A binder for this site had to cover a largely nonpolar surface of aliphatic and aromatic side chains while accommodating the charged groups scattered along it. The target was the GRIP and coiled-coil domain-containing protein 2-like of Hydra vulgaris, possibly a single domain of it.

Target sequence: MNSQIKKNEHVTVLLRESEANSSRLDDQVKLLKDEIRRLERNVEREQALSNLEYLKNVIIKFLKVGSMEREQLIPVLCTMLKLSNEEKQFLLEYAKGAESDSGGQGNTWTNYMYRWAGVS

Starting minibinder, 70 residues: SRRRELKRIIERLVEAETEEEAERAFSAAQELYDEAMRDGISVNDPIVQGILRVRMAAGILRRVYRALNN

Structure prediction before any mutation:
């Protein structure tokens, strides 16, 4: 009779210890999951910053290079800036107008803008 | 004249190195457009079309510099 009561008390203690250990592990899992999400956001931010530097270089090149290279950059600009179809058509027309610049070399962005805007 | 003012906006835009400078070029083009519309100039007039083209270019550059500042 008393032996059965002591066995039940011992099992109850073991269960409470197991439940406490499980709760502690659950807390650790939650903390680790939060850290993983934080690291994932940091990776996404670093990738976005790398894309922004690439986009800056694309813009600078677009402003400073000849017309043929400009056309190759337009798809990249449209994708990275999320440009509307109207803005894309504008850039395509700009690039075509730049191809009409005979003999032009170097950074002639100002002259292209004058001609393309109709104020040259 | 509107033509001369548009040339100045273009020069400002080409030399813009910050979001604030691109925004100023955009706003100047917008103001020039609004003035032309108040004066009854057709939207199909070449000068109005030029203003709209410059405003769009300024908007694109503004988006670029805004992204770089984040």
């Amino acid at each position: 009779m008393n032996s059965q009561i002591k066995k039940n008390e011992h099992v109850t203690v073991l269960l409470r210890e197991s439940e406490a250990n499980s709760s502690r592990l659950d807390d650790q899992v939650k903390l680790l999951k939060d850290e993983i999400r934080r690291l994932e956001r940091n990776v996404e931010r670093e990738q976005a910053l790398s894309n922004l530097e690439y986009l800056k270089n694309v813009i600078i090149k677009f402003l400073k290079v000849g017309s043929m290279e400009r056309e190759q950059l337009i798809p990249v600009l449209c994708t990275m800036l999320k440009l509307s179809n109207e803005e894309k058509q504008f850039l395509l027309e700009y690039a075509k107008g730049a191809e009409s610049d005979s003999g032009g070399q170097g950074n002639t962005w100002t002259n292209y803008m004058y001609r393309w805007a109709g104020v040259s | 004249s509107r033509r001369r003012e548009l040339k100045r906006i273009i020069e400002r835009l080409v030399e813009a190195e910050t979001e604030e400078e691109a925004e100023r070029a955009f706003s100047a083009a917008q103001e020039l457009y609004d003035e032309a519309m108040r004066d009854g100039i057709s939207v199909n007039d070449p000068i109005v079309q030029g203003i709209l083209r410059v405003r769009m270019a300024a908007g694109i550059l503004r988006r670029v510099y805004r992204a770089l500042n984040n």

At the outset, the binder's first helix lay against the target's W109, T110, M113, Y114 and V119. Its third helix ran from target W116 past F90 and the acidic pair E86 and E87 to I59 and K56. Each candidate was made from the incumbent, the best design up to that point, and compared with it. All structures and outcomes were computed, and none was tested by experiment.

## P46K and V64M

When P46K and V64M were modeled together, the complex was stabilized, and the candidate became the incumbent. Binder V64 had reached only target I59, whereas the longer methionine also met F62, L81 and L91, plausibly filling a nonpolar recess. K46 lay against target G118, where proline had only grazed A117, and binder L68 gained contact with I59. The credit could not be divided between the changes.

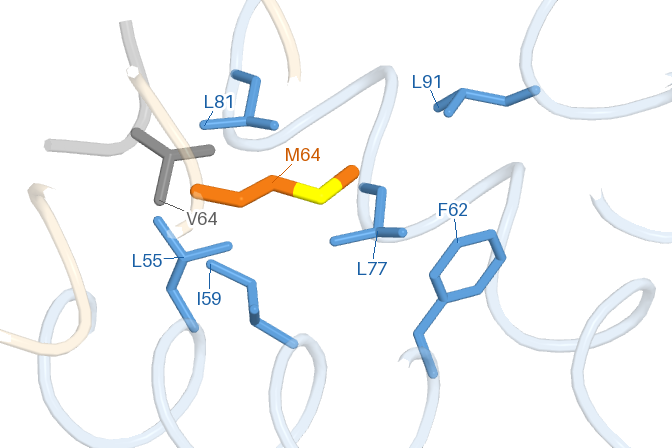
V64M among target I59, F62, L81 and L91, with the old side chain gray, the new one orange and target residues blue. Throughout, dashed lines are the polar contacts of just the one model drawn; the text follows the consensus of the predictions, so the two can differ.

## R53Y and I60N

For R53Y with I60N, the model reported severely impaired binding and no reliable pose. Binder R53 had rested on target W116 and hydrogen-bonded to its backbone, a geometry tyrosine was unlikely to reproduce. I60 had covered target E87 and F90, and asparagine offered that aromatic ring a small polar amide. Either loss could have mattered.

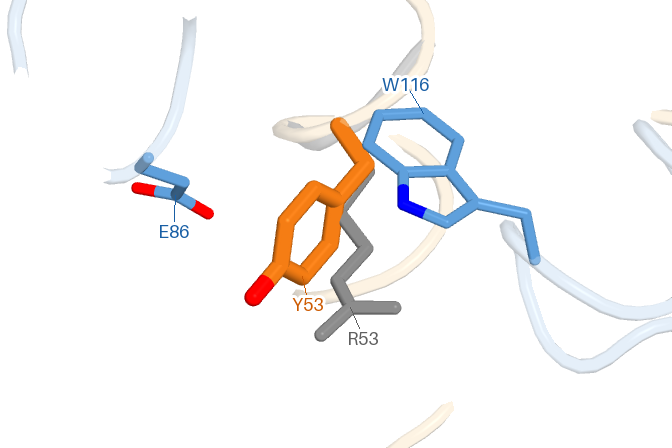
R53Y, overlaid on the incumbent's pose, beside target E86 and W116.

## L6F and I60V

Applied to the incumbent, L6F and I60V strongly disfavored predicted binding. Binder L6 had contacted target V119, and I60 had contacted E87 and F90. Both replacements stayed hydrophobic, one adding a ring and the other removing a carbon. With no dependable complex to inspect, the cause remained open.

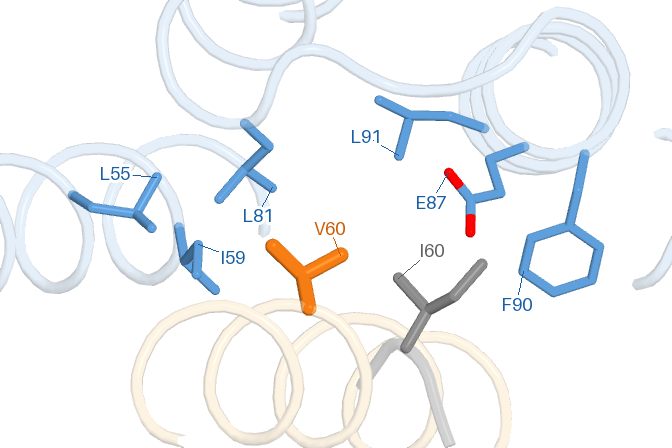
I60V near target E87, F90 and L91.

## R3I and I60E

The candidate carrying R3I and I60E was predicted to be a much weaker binder, and its placement was uncertain. Isoleucine shortened the side chain with which binder R3 had met target V119. Glutamate at 60 would have put a negative charge beside target E87 and against the ring of F90, a likely source of repulsion and desolvation cost.

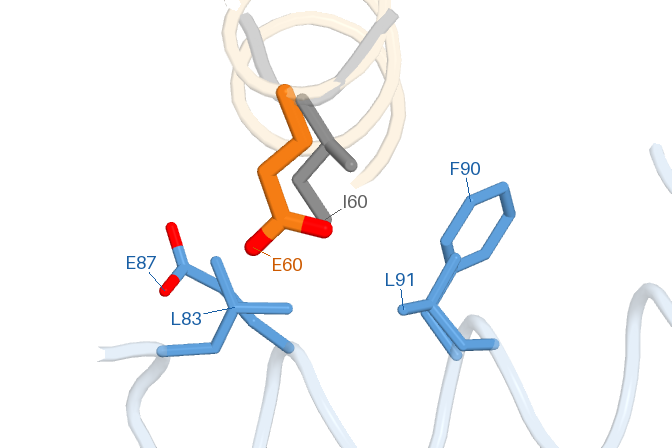
I60E, overlaid on the incumbent's pose, with target E87, F90 and L91.

## V54W and M56V

The binder with V54W and M56V fell far short of the incumbent in the model and found no convincing pose. Binder V54 had only skimmed target W116 and A117, but light contact did not guarantee room for an indole. M56 had spanned target E86, E87, F90 and W116, a reach that valine probably lacked.

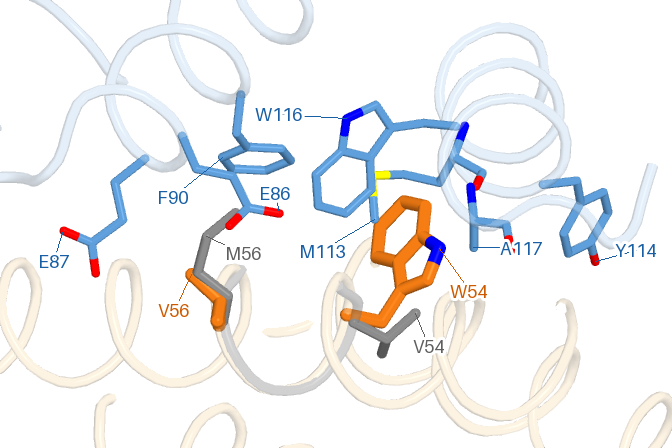
M56V and V54W, overlaid on the incumbent's pose, facing target E86, F90, W116 and A117.

## K7A and G50M

When K7A and G50M were modeled, the complex was greatly destabilized and had no well-defined arrangement. Binder K7 had lain along target Y114 and V119 and hydrogen-bonded to the V119 backbone, neither of which a methyl group could match. G50 had sat just off target A117, where adding a side chain may have forced the chains apart.

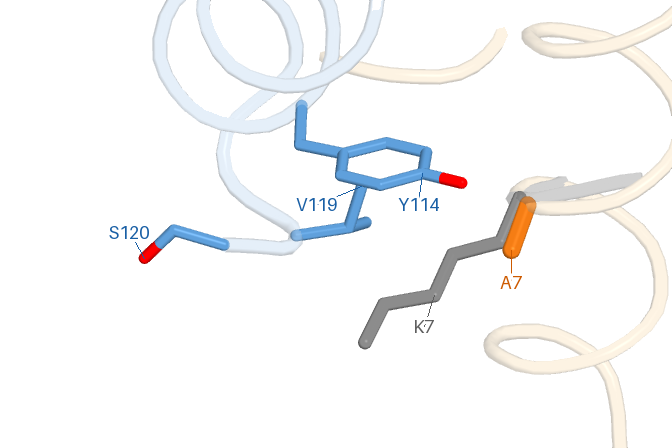
K7A, overlaid on the incumbent's pose, near target Y114 and V119.

## A57S and L68G

The model returned sharply impaired binding for A57S with L68G, without a trustworthy pose. Serine introduced a hydroxyl where binder A57 had met target F90. Glycine removed the leucine that had covered target K56, I59 and I60, and may also have loosened the end of the helix.

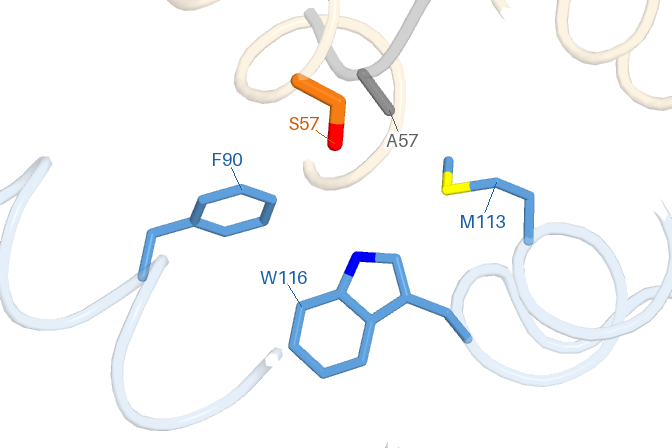
A57S beside target F90, M113 and W116.

## I60V and A67E

Introduced together, I60V and A67E favored predicted binding, and both were carried forward. V60 kept target E87 and F90 and added L91. Binder A67 had only brushed the target, whereas E67 lay against L55, I59 and L81, presumably through its methylene groups, since no salt bridge appeared. Binder N70 gained target L52, while L6 lost its packing against V119. Valine at 60 was therefore acceptable here, which cast suspicion on L6F in the earlier pairing, although A67E might have compensated.

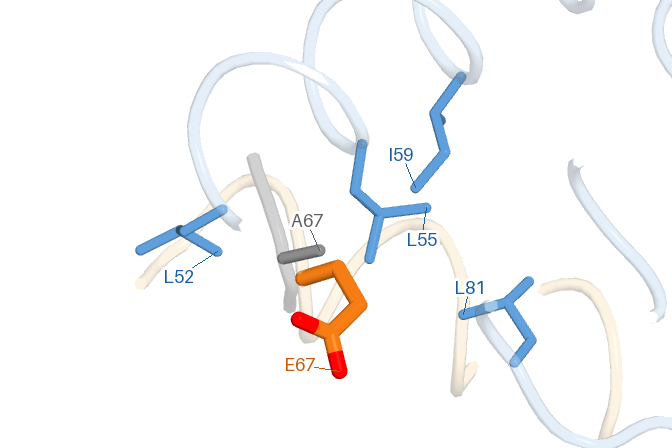
A67E among target L52, L55, I59 and L81.

## R3W and M56R

Built from the new incumbent, the candidate with R3W and M56R was the weaker predicted binder. W3 touched target G118 and V119 but lost arginine's hydrogen bonds to the backbone of V119 and S120. R56 formed a salt bridge with target E86 but gave up methionine's contacts with F90 and W116. The new ion pair apparently did not repay these losses.

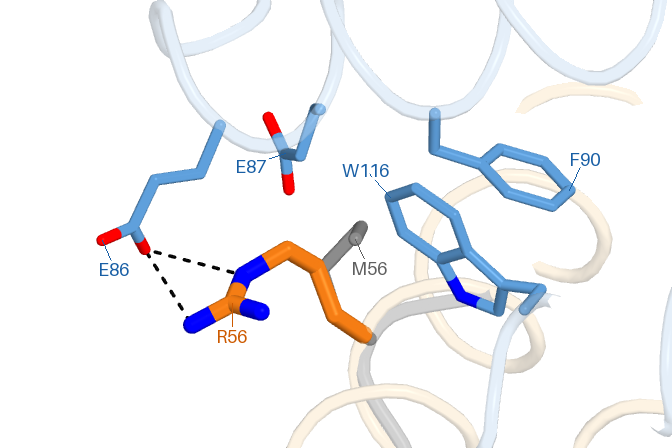
M56R with target E86, E87, F90 and W116.

## G50L and Y65I

With G50L and Y65I, the binder was predicted to underperform the incumbent by a wide margin, and it could not be placed reliably. Leucine, like methionine before it, added bulk where binder G50 approached target A117. Isoleucine removed the ring with which Y65 had met target L63, so lost packing was as plausible as crowding.

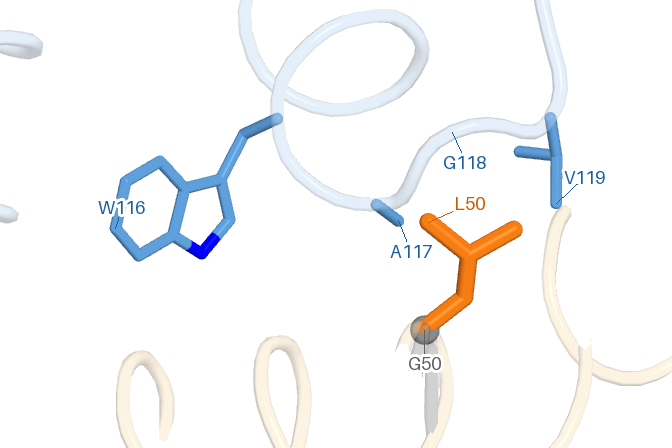
G50L, overlaid on the incumbent's pose, near target W116, A117 and G118.

## G50L and N70W

Modeling G50L with N70W left the complex heavily destabilized and its geometry unresolved. The binder's terminal N70 had touched target L52 and hydrogen-bonded to K56 through its backbone, a bond that tryptophan could in principle have kept. Every enlargement of G50 had now accompanied a steep decline, suggesting a tight space, although none was tested alone.

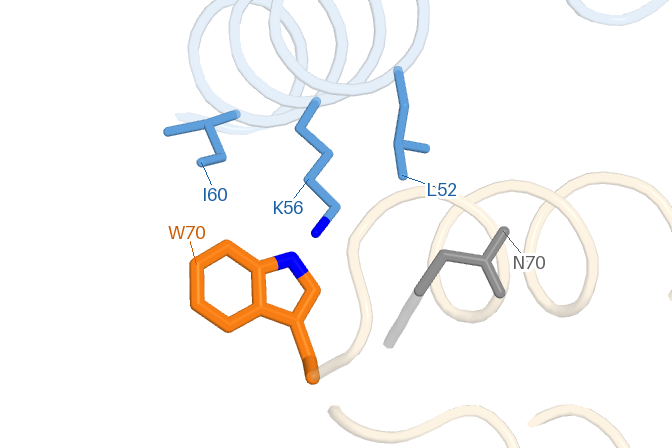
N70W, overlaid on the incumbent's pose, beside target L52, K56 and I60.

## L13A and M56E

For L13A with M56E, the computed result was greatly impaired binding. E56 hydrogen-bonded to the backbone of target E87, but it sat close to the like charges of E86 and E87 and abandoned F90 and W116. With either charge at 56, those aromatic contacts had thus been lost, and repulsion probably added to the cost here. A13 lost leucine's faint touch on target M113, while binder L61 gained W109.

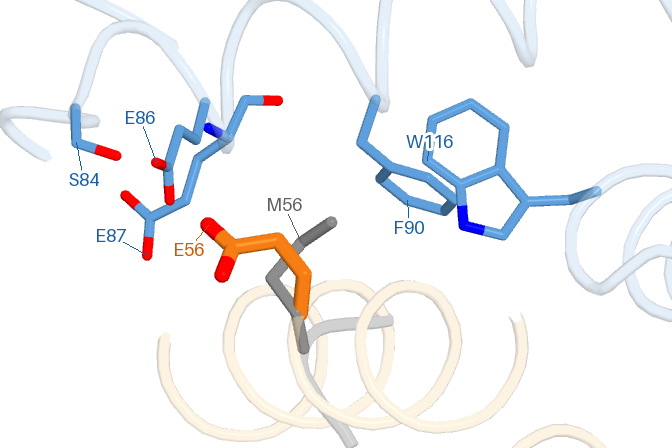
M56E with target E86, E87, F90 and W116.

## K7E and V14K

On the incumbent, K7E and V14K strongly disfavored binding in the model, leaving no credible pose. Glutamate shortened and reversed the charge of binder K7, which had lain along target Y114 and V119. Lysine put a charge where V14 had nestled against target W109, T110 and M113, a mostly nonpolar patch unlikely to solvate it.

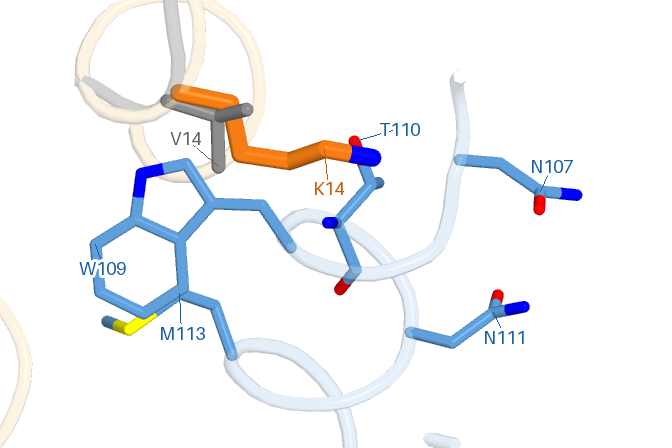
V14K, overlaid on the incumbent's pose, against target W109, T110 and M113.

## V60I and E67R

The candidate with V60I and E67R was computed to be by far the weaker binder. Restoring isoleucine kept target E87 and F90 but lost L91. R67 hydrogen-bonded to the backbone of target M80 instead of covering L55, I59 and L81. Binder L6 regained V119, but V14 lost M113, M56 lost W116 and M64 lost F62, suggesting a shift of the whole binder. Since isoleucine had served in earlier incumbents, arginine was the likelier cause.

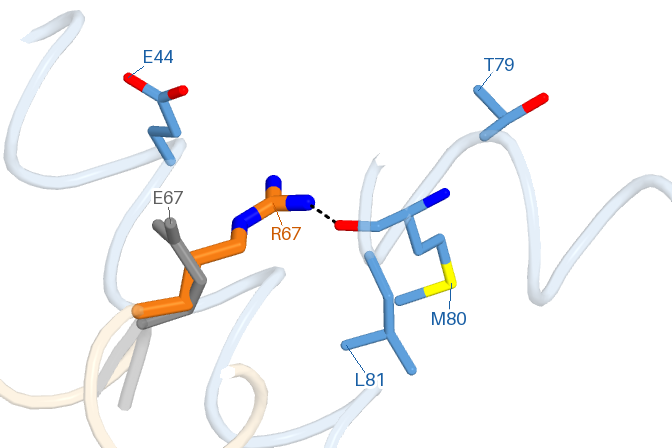
E67R near target T79, M80 and L81, with the old binder overlaid on the new pose.

## M64E and E67N

The binder bearing M64E and E67N trailed the incumbent badly in the prediction and had no settled position. Glutamate would have buried a carboxylate where binder M64 had met target I59, F62 and L91. Asparagine, one methylene shorter than E67, had less nonpolar surface to offer target L55, I59 and L81.

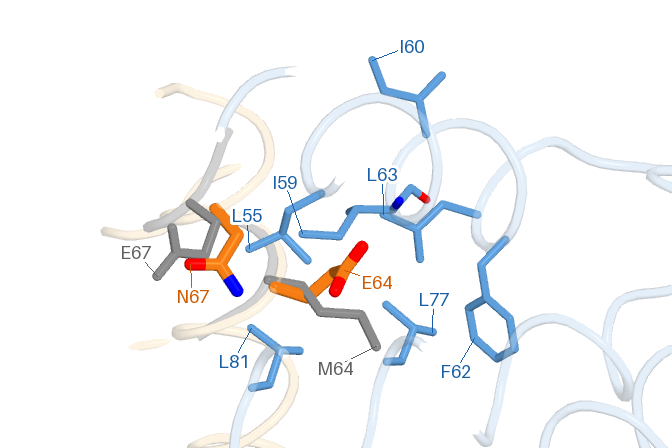
M64E and E67N, overlaid on the incumbent's pose, among target L55, I59, F62 and L81.

## L13I and V54Y

When L13I and V54Y were modeled, the complex was severely destabilized, and no pose could be trusted. Both original residues had been marginal contacts, binder L13 with target M113 and V54 with W116 and A117. Tyrosine, like tryptophan earlier, may have been too large at 54, though branched isoleucine could also have disturbed the first helix.

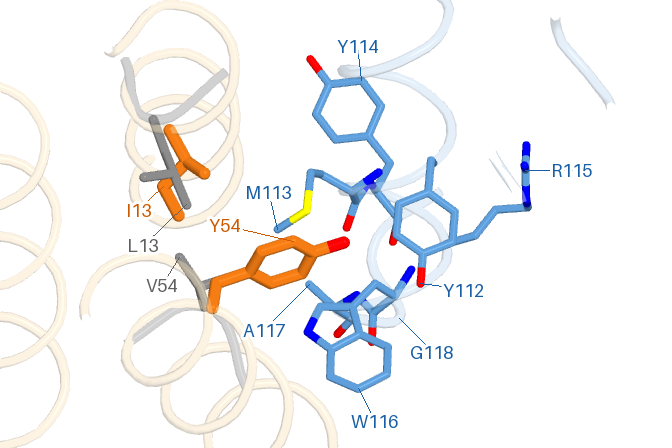
V54Y and L13I, overlaid on the incumbent's pose, near target M113, W116 and A117.

## V60Q and E67Q

The prediction for V60Q with E67Q was much poorer binding, with an indeterminate pose. Q67 preserved glutamate's shape while removing its charge. Q60 brought an amide to the place where valine had met target E87, F90 and L91. Given the results with asparagine and glutamate at 60, polarity there seemed the more probable liability.

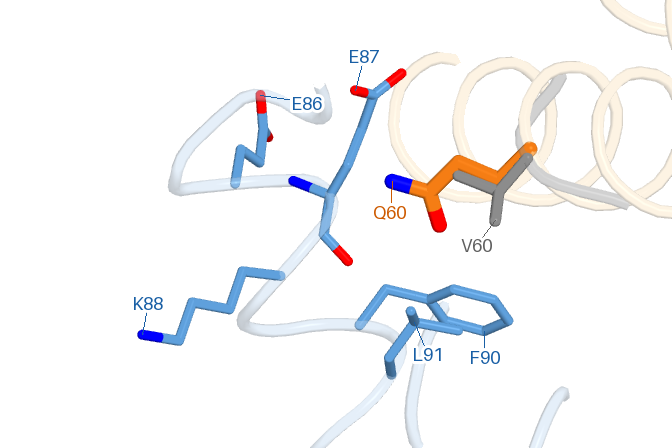
V60Q, overlaid on the incumbent's pose, with target E87, F90 and L91.

## L6A and E15G

Applied to the incumbent, L6A and E15G favored predicted binding, and both were kept. Binder L6 had only grazed target A117 and V119, whereas alanine settled against V119, perhaps allowing a closer approach. Binder I47 also gained V119, and E11 packed against Y114. R53 moved its hydrogen bond from the backbone of target W116 to that of A117, while V14 lost M113. Position 15 had no persistent target contact before or after, so the contacts did not explain any role for glycine.

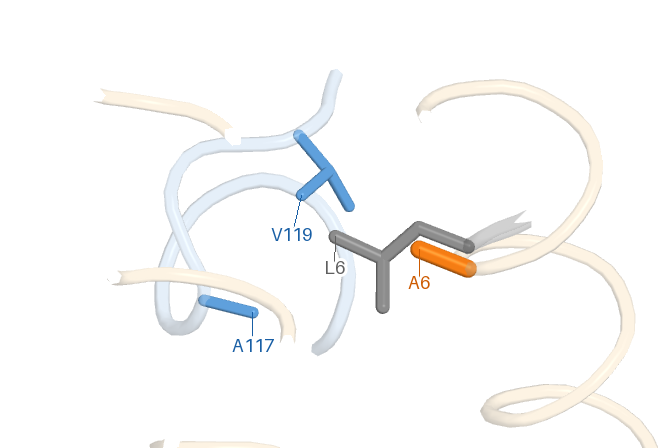
L6A beside target A117 and V119.

## K7R and A57L

The candidate made with K7R and A57L was a far weaker binder in the model and lacked a reliable pose. Arginine retained the charge of binder K7 but presented a broader group to target Y114. Leucine demanded more space where A57 had fitted against target F90 and W116, making crowding a reasonable but unproven explanation.

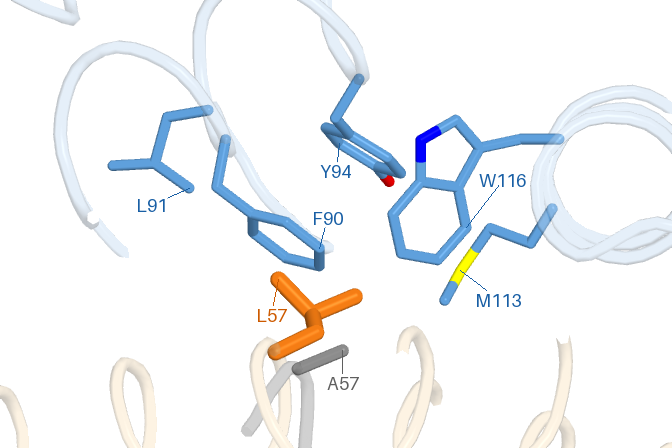
A57L among target F90, Y94, M113 and W116.

## What the predictions favored

The best design combined L6A, E15G, P46K, I60V, V64M and A67E. It was predicted to bind far better than the starting design, with a confidently modeled interface.

Final sequence: SRRREAKRIIERLVGAETEEEAERAFSAAQELYDEAMRDGISVNDKIVQGILRVRMAAGVLRRMYRELNN

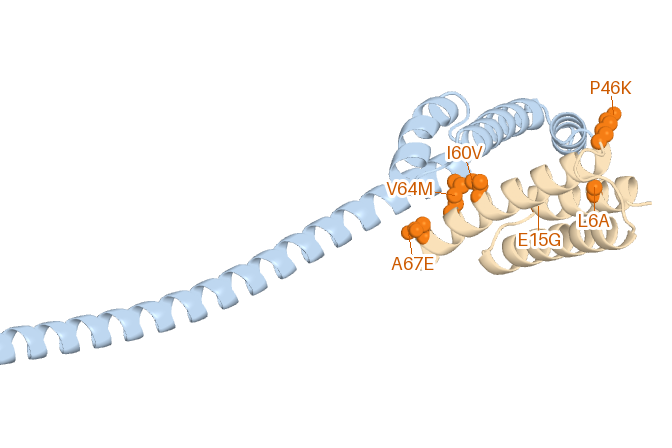
The final complex, with the target pale blue, the binder pale orange and side chains that differ from the start as orange spheres.

Because changes came in pairs, preferences at single positions remained inferences. The predictions favored a nonpolar face on the binder's third helix, with size matched to each site. Methionine at 56 spanned target F90 and W116, alanine at 57 fitted against the same rings, and valine at 60 met F90 and L91. Methionine at 64 reached the cluster around target I59, F62 and L81, flanked by Y65 on L63, L68 on I59 and I60, and the carbon chain of E67 on L55, I59 and L81. Binder R53 supplied a hydrogen bond to the target backbone.

On the first helix, the favored arrangement had R3 bonding to the target's terminal backbone, a small residue at 6 beside V119, K7 and E11 against Y114, and nonpolar I10 and V14 over M113 and W109, respectively.

The predictions argued against bulk at binder positions 50, 54 and 57, polar groups at 60, charge at 14, 56 or 64, and arginine at 67. Even beside the target's acidic pair, they favored covering the aromatic rings over adding a salt bridge.